# Editing a minibinder against a Turicibacter tyrosine kinase

The target is a CpsD/CapB family tyrosine-protein kinase from Turicibacter.

Target sequence: MKKSKKLEQQYQQVSECYRTLRTNLQYSVLDQEHKVFLFTSHELNNKMTSTIGHLGLMFAKIGKRVLIIEADLYRPRLHRFFNVNKEPGMSNVLLKENTTKEAIIEIEHNLHLLPSGRLVSNPHLVIESVKLNRLLSQLKLNYDVILITSPPMCFVNDATLLSTQVSGVLFLIDEGKSKIKKVKQCQKQLNQVNAHVIGAIMTNSTRNSAYYYDYV

Starting binder: MARRFAERVEIIRRVLKRLQKLLKEIFDDDDDDDAEDVFFVYPTDEEVIERAAKSFDSPEKNGRSEAVIAFRVRIRRKGKGSSRSFFVFIIVDD

Computed backbone of the complex, before any changes:
């Protein structure tokens, strides 16, 4: 067995559900050899981490070199999903405290993680367009697919900045909590910076639909 | 057995109805010249519903399974001849 047998079995079962997501993303951006996708939402979405993690595994499974980047420098969660340390990471690299080679963690074959890094007092000053562009241009040389998390748009403007640097944006919508008016505001904000919003991911559709389960 | 499949079908129908309403509210505004028309382009609702209902994972793992439904929506700016694809993915818990 390569890594944890329990973890591989869990990922194998769930990752087949994500085959369609992978396929559509793979062919969603014509004319680009390297696919960089940003995942964002209006409010905190509890499926962000698992969606990105499982999608990354699916791309890695077909032989793509995958990097997942945690760009939520306020409430990072990807290190917990993968059970690894969050430092050094994104913040350390952007502050020139560490190299990408020092900060990037191998999770599985073809799947790497750049975690958030050490907490900083002013994340928006650390994530700056020139530094971000330089970093992403460097990373594209070694990876076929880059998947990036971001903090919620209701909290900070970081996702809007990140969106100008990626091939496509996927917007997560919580079926039970997202308000249409707020999602529309986010769409307009991303449109104003000419972000390429390629699709939406509807989350939190629960089996506890009272109409069907309670009365059958 | 037949009840569980029917329950999954109804969950998926409800989610698809909410999705259609959400996308029209987000993109389709008859009073806005920059608004975009939204329409679904393959697969059809029934094909999507049945495929998703069959793709639910086994419930033996404490009764939890997930399905990912994907389909393409066309978005067109009013008065323009061109359109773009907009992908929709639905993560449905059993």
């Amino acid at each position: 067995m390569k890594k944890s047998k329990k973890l591989e079995q869990q990922y194998q079962q769930v990752s087949e559900c994500y085959r369609t997501l992978r396929t559509n993303l793979q062919y969603s951006v014509l004319d680009q050899e390297h696919k960089v996708f940003l995942f964002t939402s209006h409010e905190l979405n509890n499926k962000m981490t698992s969606t990105i993690g499982h999608l990354g595994l699916m791309f890695a499974k077909i032989g793509k070199r995958v990097l997942i980047i945690e760009a939520d420098l306020y409430r990072p969660r990807l290190h917990r999903f993968f059970n690894v340390n969050k430092e050094p990471g994104m913040s350390n690299v952007l502050l020139k405290e560490n190299t990408t080679k020092e900060a990037i963690i191998e999770i599985e074959h073809n799947l790497h993680l750049l975690p958030s890094g050490r907490l900083v007092s002013n994340p928006h000053l650390v994530i700056e367009s020139v530094k971000l562009n330089r970093l992403l241009s460097q990373l594209k040389l070694n990876y076929d697919v880059i998947l990036i998390t971001s903090p919620p748009m209701c909290f900070v403007n970081d996702a809007t900045l990140l969106s100008t640097q990626v091939s496509g944006v996927l917007f997560l919508i919580d079926e039970g909590k997202s308000k249409i008016k707020k999602v529309k505001q986010c769409q307009k904000q991303l449109n104003q910076v000419n972000a390429h919003v390629i699709g939406a991911i509807m989350t939190n559709s629960t089996r506890n639909s009272a109409y069907y389960y309670d009365y059958v | 057995m037949a009840r569980r499949f029917a329950e999954r079908v109804e969950i998926i129908r409800r989610v698809l109805k909410r999705l259609q309403k959400l996308l029209k509210e987000i993109f389709d505004d008859d009073d806005d010249d920059d608004a975009e028309d939204v329409f679904f382009v393959y697969p059809t609702d029934e094909e999507v519903i049945e495929r998703a209902a069959k793709s639910f994972d086994s419930p033996e793992k404490n009764g939890r399974s997930e399905a990912v439904i994907a389909f393409r929506v066309r978005i067109r700016r009013k008065g323009k001849g061109s359109s773009r694809s907009f992908f929709v993915f639905i993560i449905v818990d059993d």

All structures and binding effects here are predicted, not measured, and may be mistaken.

## 1. S65P, V68I, F87Q, D93S

What do these binder edits do, when S65 has no steady partner, V68 touches target C17 and Y18, F87 meets target N24 and S28, and D93 pairs with target K47?

Predicted affinity rises sharply, and this mutant becomes the parent sequence. P65 reaches target V14, and I68 adds target T20. Q87 and S93 lose the old side-chain contacts but keep their backbone hydrogen bonds. Extra nonpolar packing may explain the gain, though no edit is isolated.

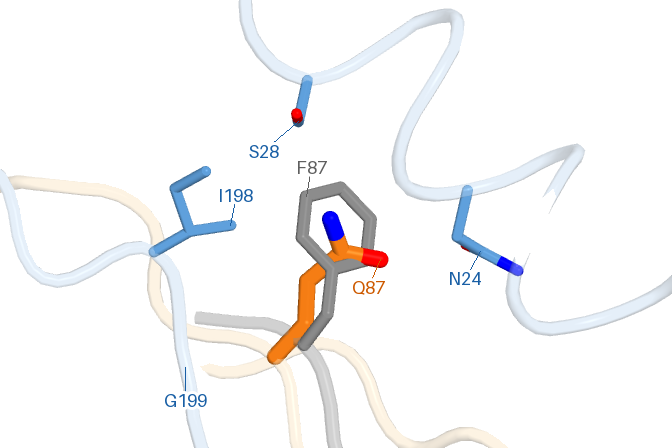
F87Q (old side chain gray, new orange) with target N24, S28, I198 and G199 (blue). Throughout, dashed lines are the polar contacts of just the one model drawn; some don't hold up in repeat predictions, and the text doesn't count them.

## 2. V92L

How does leucine fare in place of V92, which rests against target R207?

It ranks worse and is dropped. L92 meets target S205 instead. Valine's branching near the backbone may better suit this position in the binder's third strand.

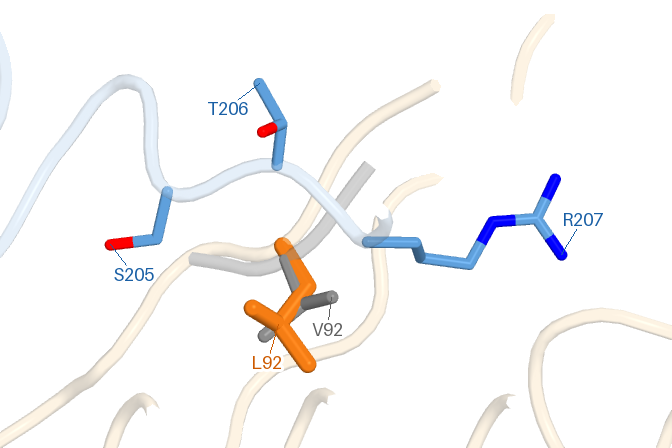
V92L with target S205, T206 and R207.

## 3. L23M, P59A, S85D

What happens when these edits replace L23 and P59, both without steady target contacts, and S85, which grazes target V197 and I198?

The mutant ranks higher and becomes the parent sequence. The new residues hardly touch the target, but the binder shifts: its R14 forms a salt bridge with target E175, and its V15 meets target E175 and M202. Removing a helical proline might steady the fold.

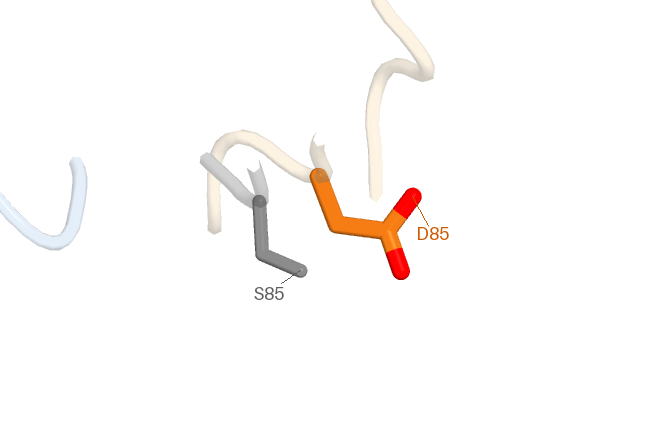
S85D, with no target residue close enough to draw.

## 4. L22M, D30E, F89Q

Binder L22 touches target I173, I180 and V183, D30 skims target K184, and F89 sits among target L21, N24, L25, L170 and I201. What follows from replacing them?

Predicted affinity falls steeply, so the parent sequence stays. Q89's side chain retains only target L21 and I201, M22 loses target V183, and E30 has no steady partner. A polar amide probably suits the largely hydrophobic pocket poorly, though the other edits may contribute.

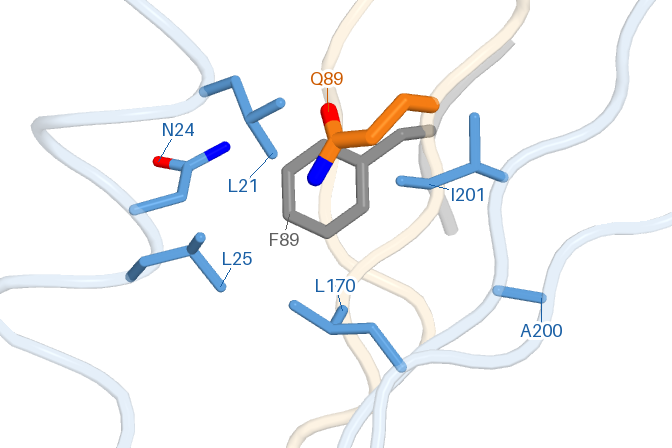
F89Q with target L21, N24, L25, L170 and I201.

## 5. R14Q, E46G, F86L

What comes of editing R14, paired with target E175, E46, without a steady partner, and F86, which covers target I198, G199 and A200?

This mutant ranks lower and is set aside. The binder shifts, Q14 loses the salt bridge, and L86 only brushes the target. Leucine may lack the breadth to cover this patch, and glycine could loosen the binder's second helix.

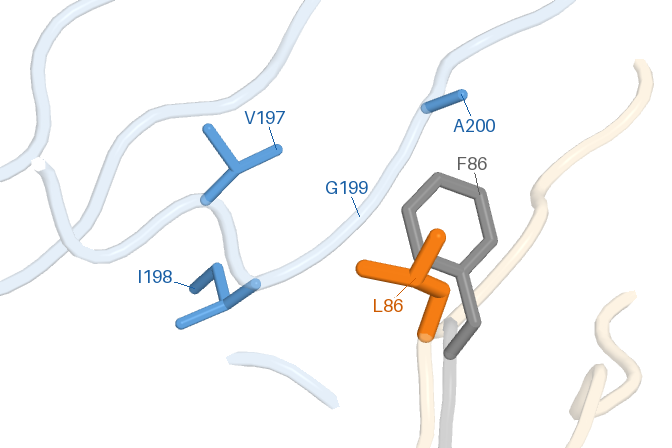
F86L with target V197, I198, G199 and A200.

## 6. L22N, F89Y, D94E

With L22 and F89 in their hydrophobic sites and D94 making no steady contact, how do these replacements compare?

They rank far worse and are discarded. The pose moves, N22 holds only target I180, Y89 loses target L25, and E94 stays free. Putting polar groups into both greasy sites is the likely cost.

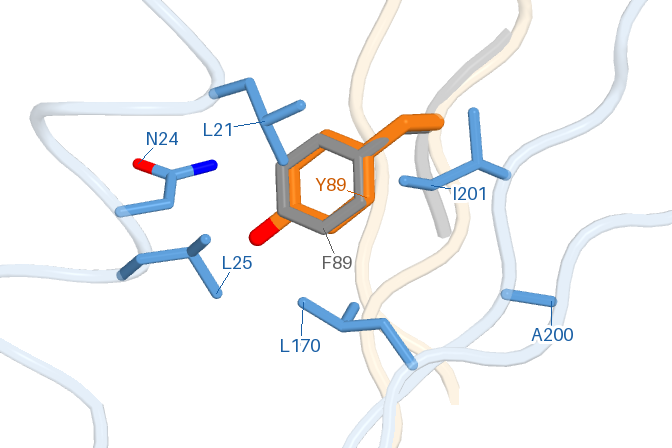
F89Y with target L21, N24, L25, L170 and I201.

## 7. I90V

Binder I90 only grazes target M202. What does trimming it by one carbon do?

Predicted affinity falls sharply, and isoleucine stays. V90 actually makes fuller contact with target M202, but binder R14 and V15 lose their hold on target E175 and M202. Isoleucine may help position the binder's first helix.

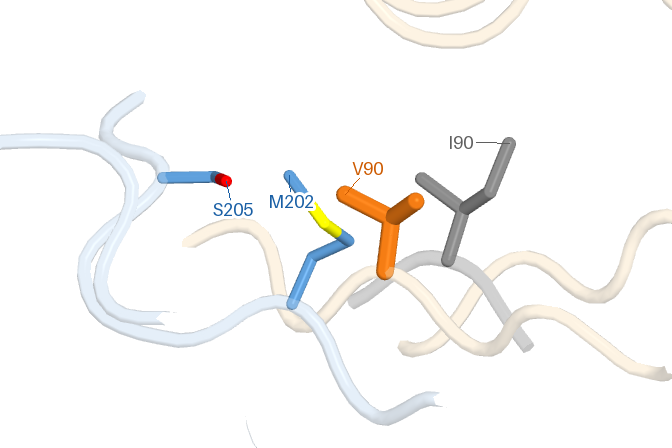
I90V with target M202 and S205.

## 8. E7R, N62D, F89D

What if the charge changes at E7, which has no steady partner, N62, which brushes target Q13, and F89, in its pocket?

The mutant ranks far lower and is not kept. R7 and D62 make no steady contacts. D89 hydrogen-bonds to target N24 but loses target L25, L170 and I201. Burying a charge probably costs more than that bond returns.

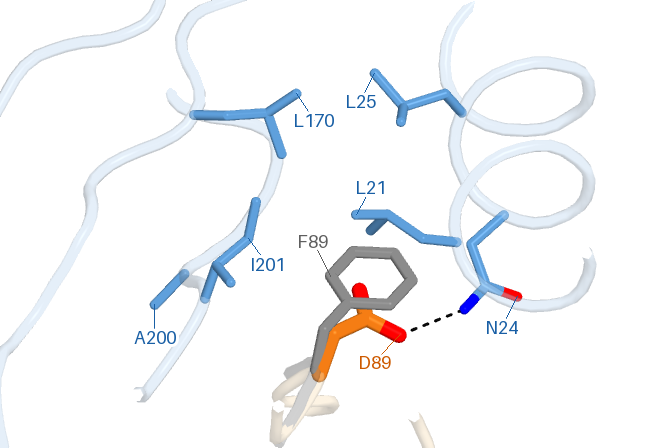
F89D with target L21, N24, L25, L170 and I201.

## 9. Q87M

Binder Q87 leans on target I198 and shares backbone hydrogen bonds with target I198 and A200. How does methionine compare?

It ranks worse, so glutamine remains. M87 keeps those bonds and reaches target N24 and S28, as the starting phenylalanine did. Covering them seems insufficient to offset losses elsewhere, including binder R84's hydrogen bond to target V197.

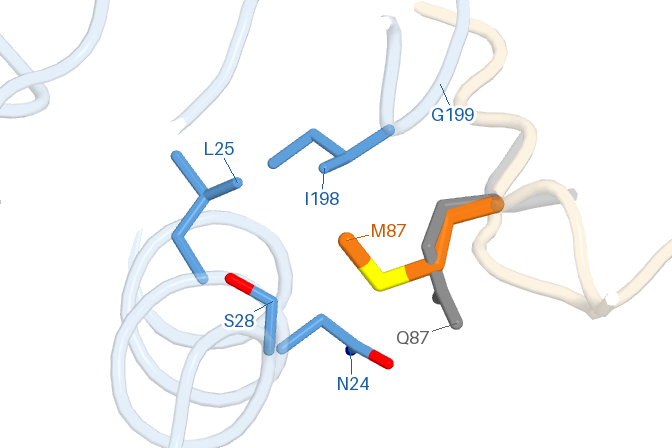
Q87M with target N24, L25, S28, I198 and G199.

## 10. R14S, A59S, V88T, I90L

Binder R14 pairs with target E175, A59 lacks a steady partner, and V88 and I90 lightly touch target M202. What does changing them together bring?

Predicted affinity falls a long way, leaving the parent sequence unchanged. In a shifted pose, S14 loses the salt bridge while L90 settles against target M202. As with I90V, binder V15 loses that methionine, suggesting a displaced first helix.

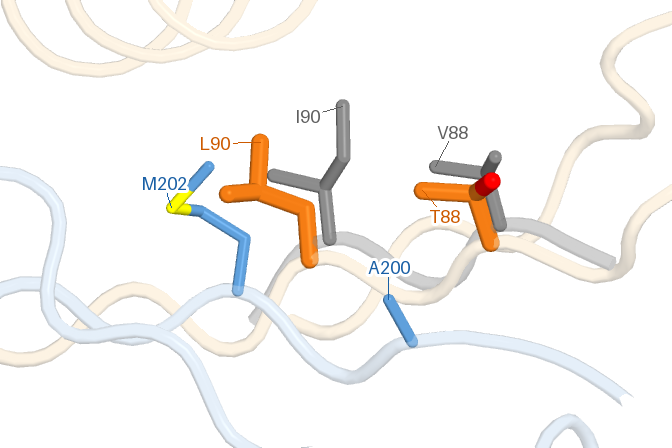
V88T and I90L with target A200 and M202.

## 11. F86V

What happens when valine alone replaces F86, the ring lying across target I198, G199 and A200?

The design ranks far worse, and the ring stays. V86 holds only target G199, and binder R14 and V15 lose their contacts. Because glycine leaves the target's backbone exposed, a broad, flat ring probably covers it better.

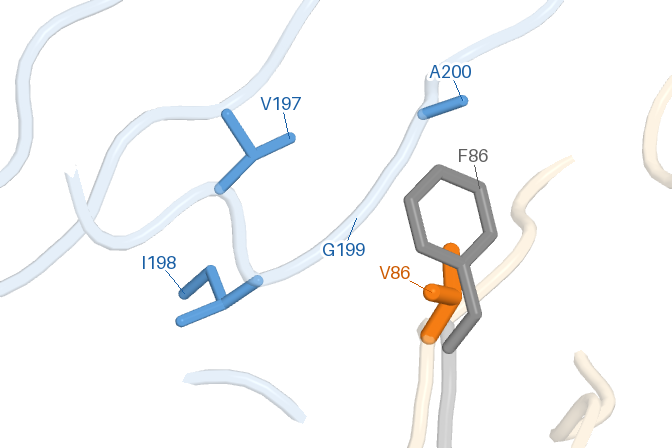
F86V with target V197, I198, G199 and A200.

## 12. D29W

How does tryptophan do at D29, a binder loop residue skimming target K184 and K188?

It ranks lower and is dropped. W29 merely grazes target K188, which loses its salt bridge with binder D31. An acid may suit these lysines better than a bulky ring.

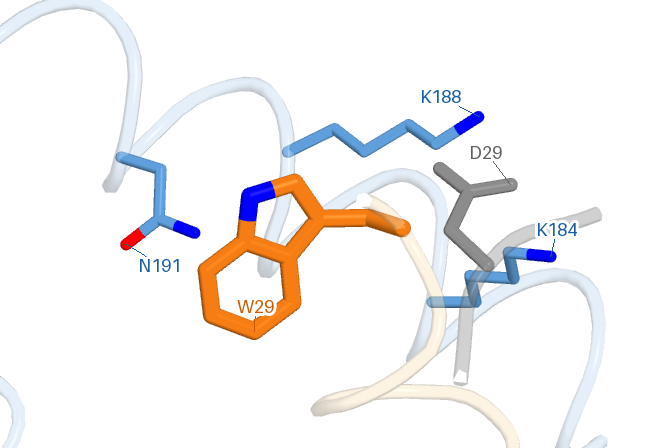
D29W with target K184, K188 and N191.

## 13. D28A

Binder D28 ends the first helix and has no steady target contact. What does alanine do there?

Predicted affinity rises, making this mutant the parent sequence. A28 also has no partner, and binder D31 loses its salt bridge to target K188, so contacts do not explain the gain. Alanine may favor the helix or ease repulsion in this acidic stretch.

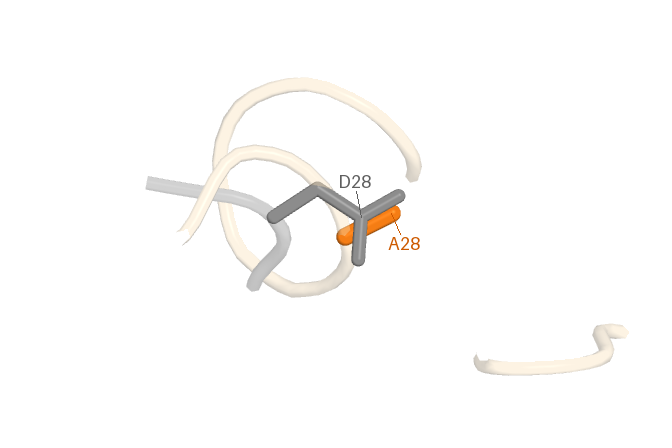
D28A, with no target residue near enough to show.

## 14. I11F, V92L, D94P

Binder I11 grazes target N204, V92 now rests on target T203 and N204, and D94 brushes target T206. How do their replacements fare?

Together they rank far lower and are discarded. F11 and L92 both meet target S205, while P94 has no steady contact. Larger side chains may crowd this target loop, consistent with V92L's earlier result.

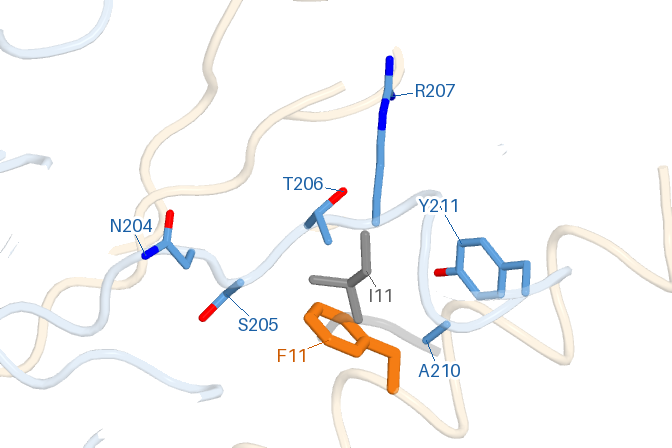
I11F with target N204, S205, T206 and R207.

## 15. D45N

What is the effect of neutralizing D45, a second-helix residue with no steady target partner?

Predicted affinity falls steeply, so aspartate stays. N45 has no partner either, yet the binder shifts and its R14 and V15 lose their contacts. The charge may support the binder's own fold, but local contacts offer no explanation.

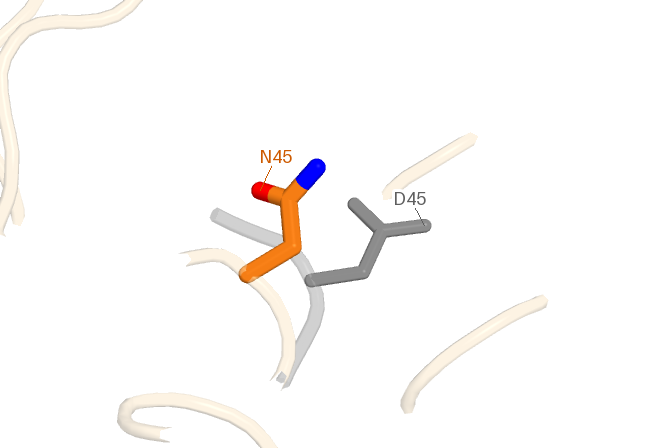
D45N, with the old binder laid onto the new pose and no target residue close enough to draw.

## 16. R18K, R64Q, E66K, F86Y

Binder R18 hydrogen-bonds to the backbone of target E175 and S178, R64 touches target V14, E66 meets target Y18 and K47, and F86 covers target I198 to A200. What if all four change?

The mutant ranks far worse and is set aside. The pose shifts, K18 trades the hydrogen bonds for a salt bridge with target E175, Q64 and K66 lose the old partners, and Y86 keeps only target G199. Lysine may poorly mimic arginine's branched hydrogen bonding, and K66 could repel target K47.

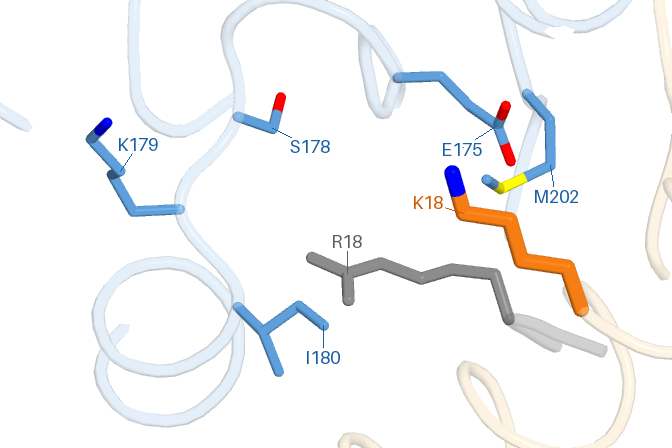
R18K with target E175, S178, K179, I180 and M202.

## 17. I11F, D45N, A67V

What results from editing I11, which brushes target N204, alongside D45 and A67, both without steady target contacts?

This combination ranks far lower and is not kept. The binder shifts, F11 meets target T206 and R207, and binder R8 approaches the like-charged R207. D45N was very costly alone and could account for the fall.

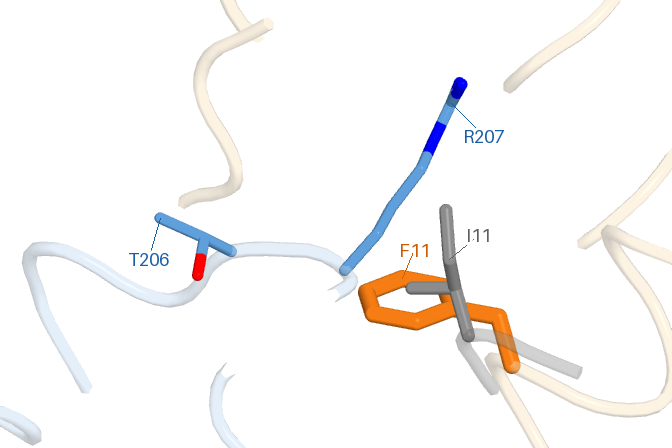
I11F with target T206 and R207, the old binder laid onto the new pose.

## What does this target want from a binder?

The best design comes from mutant 13 and ranks far better than the start. It carries L23M, D28A, P59A, S65P, V68I, S85D, F87Q and D93S.

Final binder: MARRFAERVEIIRRVLKRLQKLMKEIFADDDDDDAEDVFFVYPTDEEVIERAAKSFDSAEKNGRPEAIIAFRVRIRRKGKGSSRDFQVFIIVSD

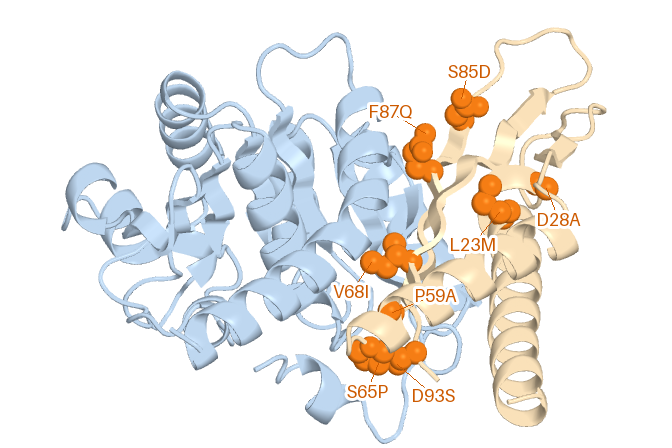
The final complex, with the target pale blue, the binder pale orange and side chains that differ from the start as orange spheres.

The predictions favor a binder strand whose residues 87, 89 and 91 share backbone hydrogen bonds with target I198, A200 and M202. On that strand, they favor phenylalanine at 86 over target G199 and at 89 in the hydrophobic pocket, with glutamine at 87, isoleucine at 90 and valine at 92.

In the binder's first helix, the favored pattern places R14 and R18 at target E175, nonpolar V15 and L19 on target M202, and L22 among target I173, I180 and V183. Binder E66 and I68 add a hydrogen bond and nonpolar packing at target Y18.

The rankings argue against shrinking binder F86 or I90, enlarging V92, putting tryptophan at 29 and, from combined edits only, adding polar groups at 22 or 89. Residues without target contacts matter too: the predictions favor alanine at 28 and keeping aspartate at 45.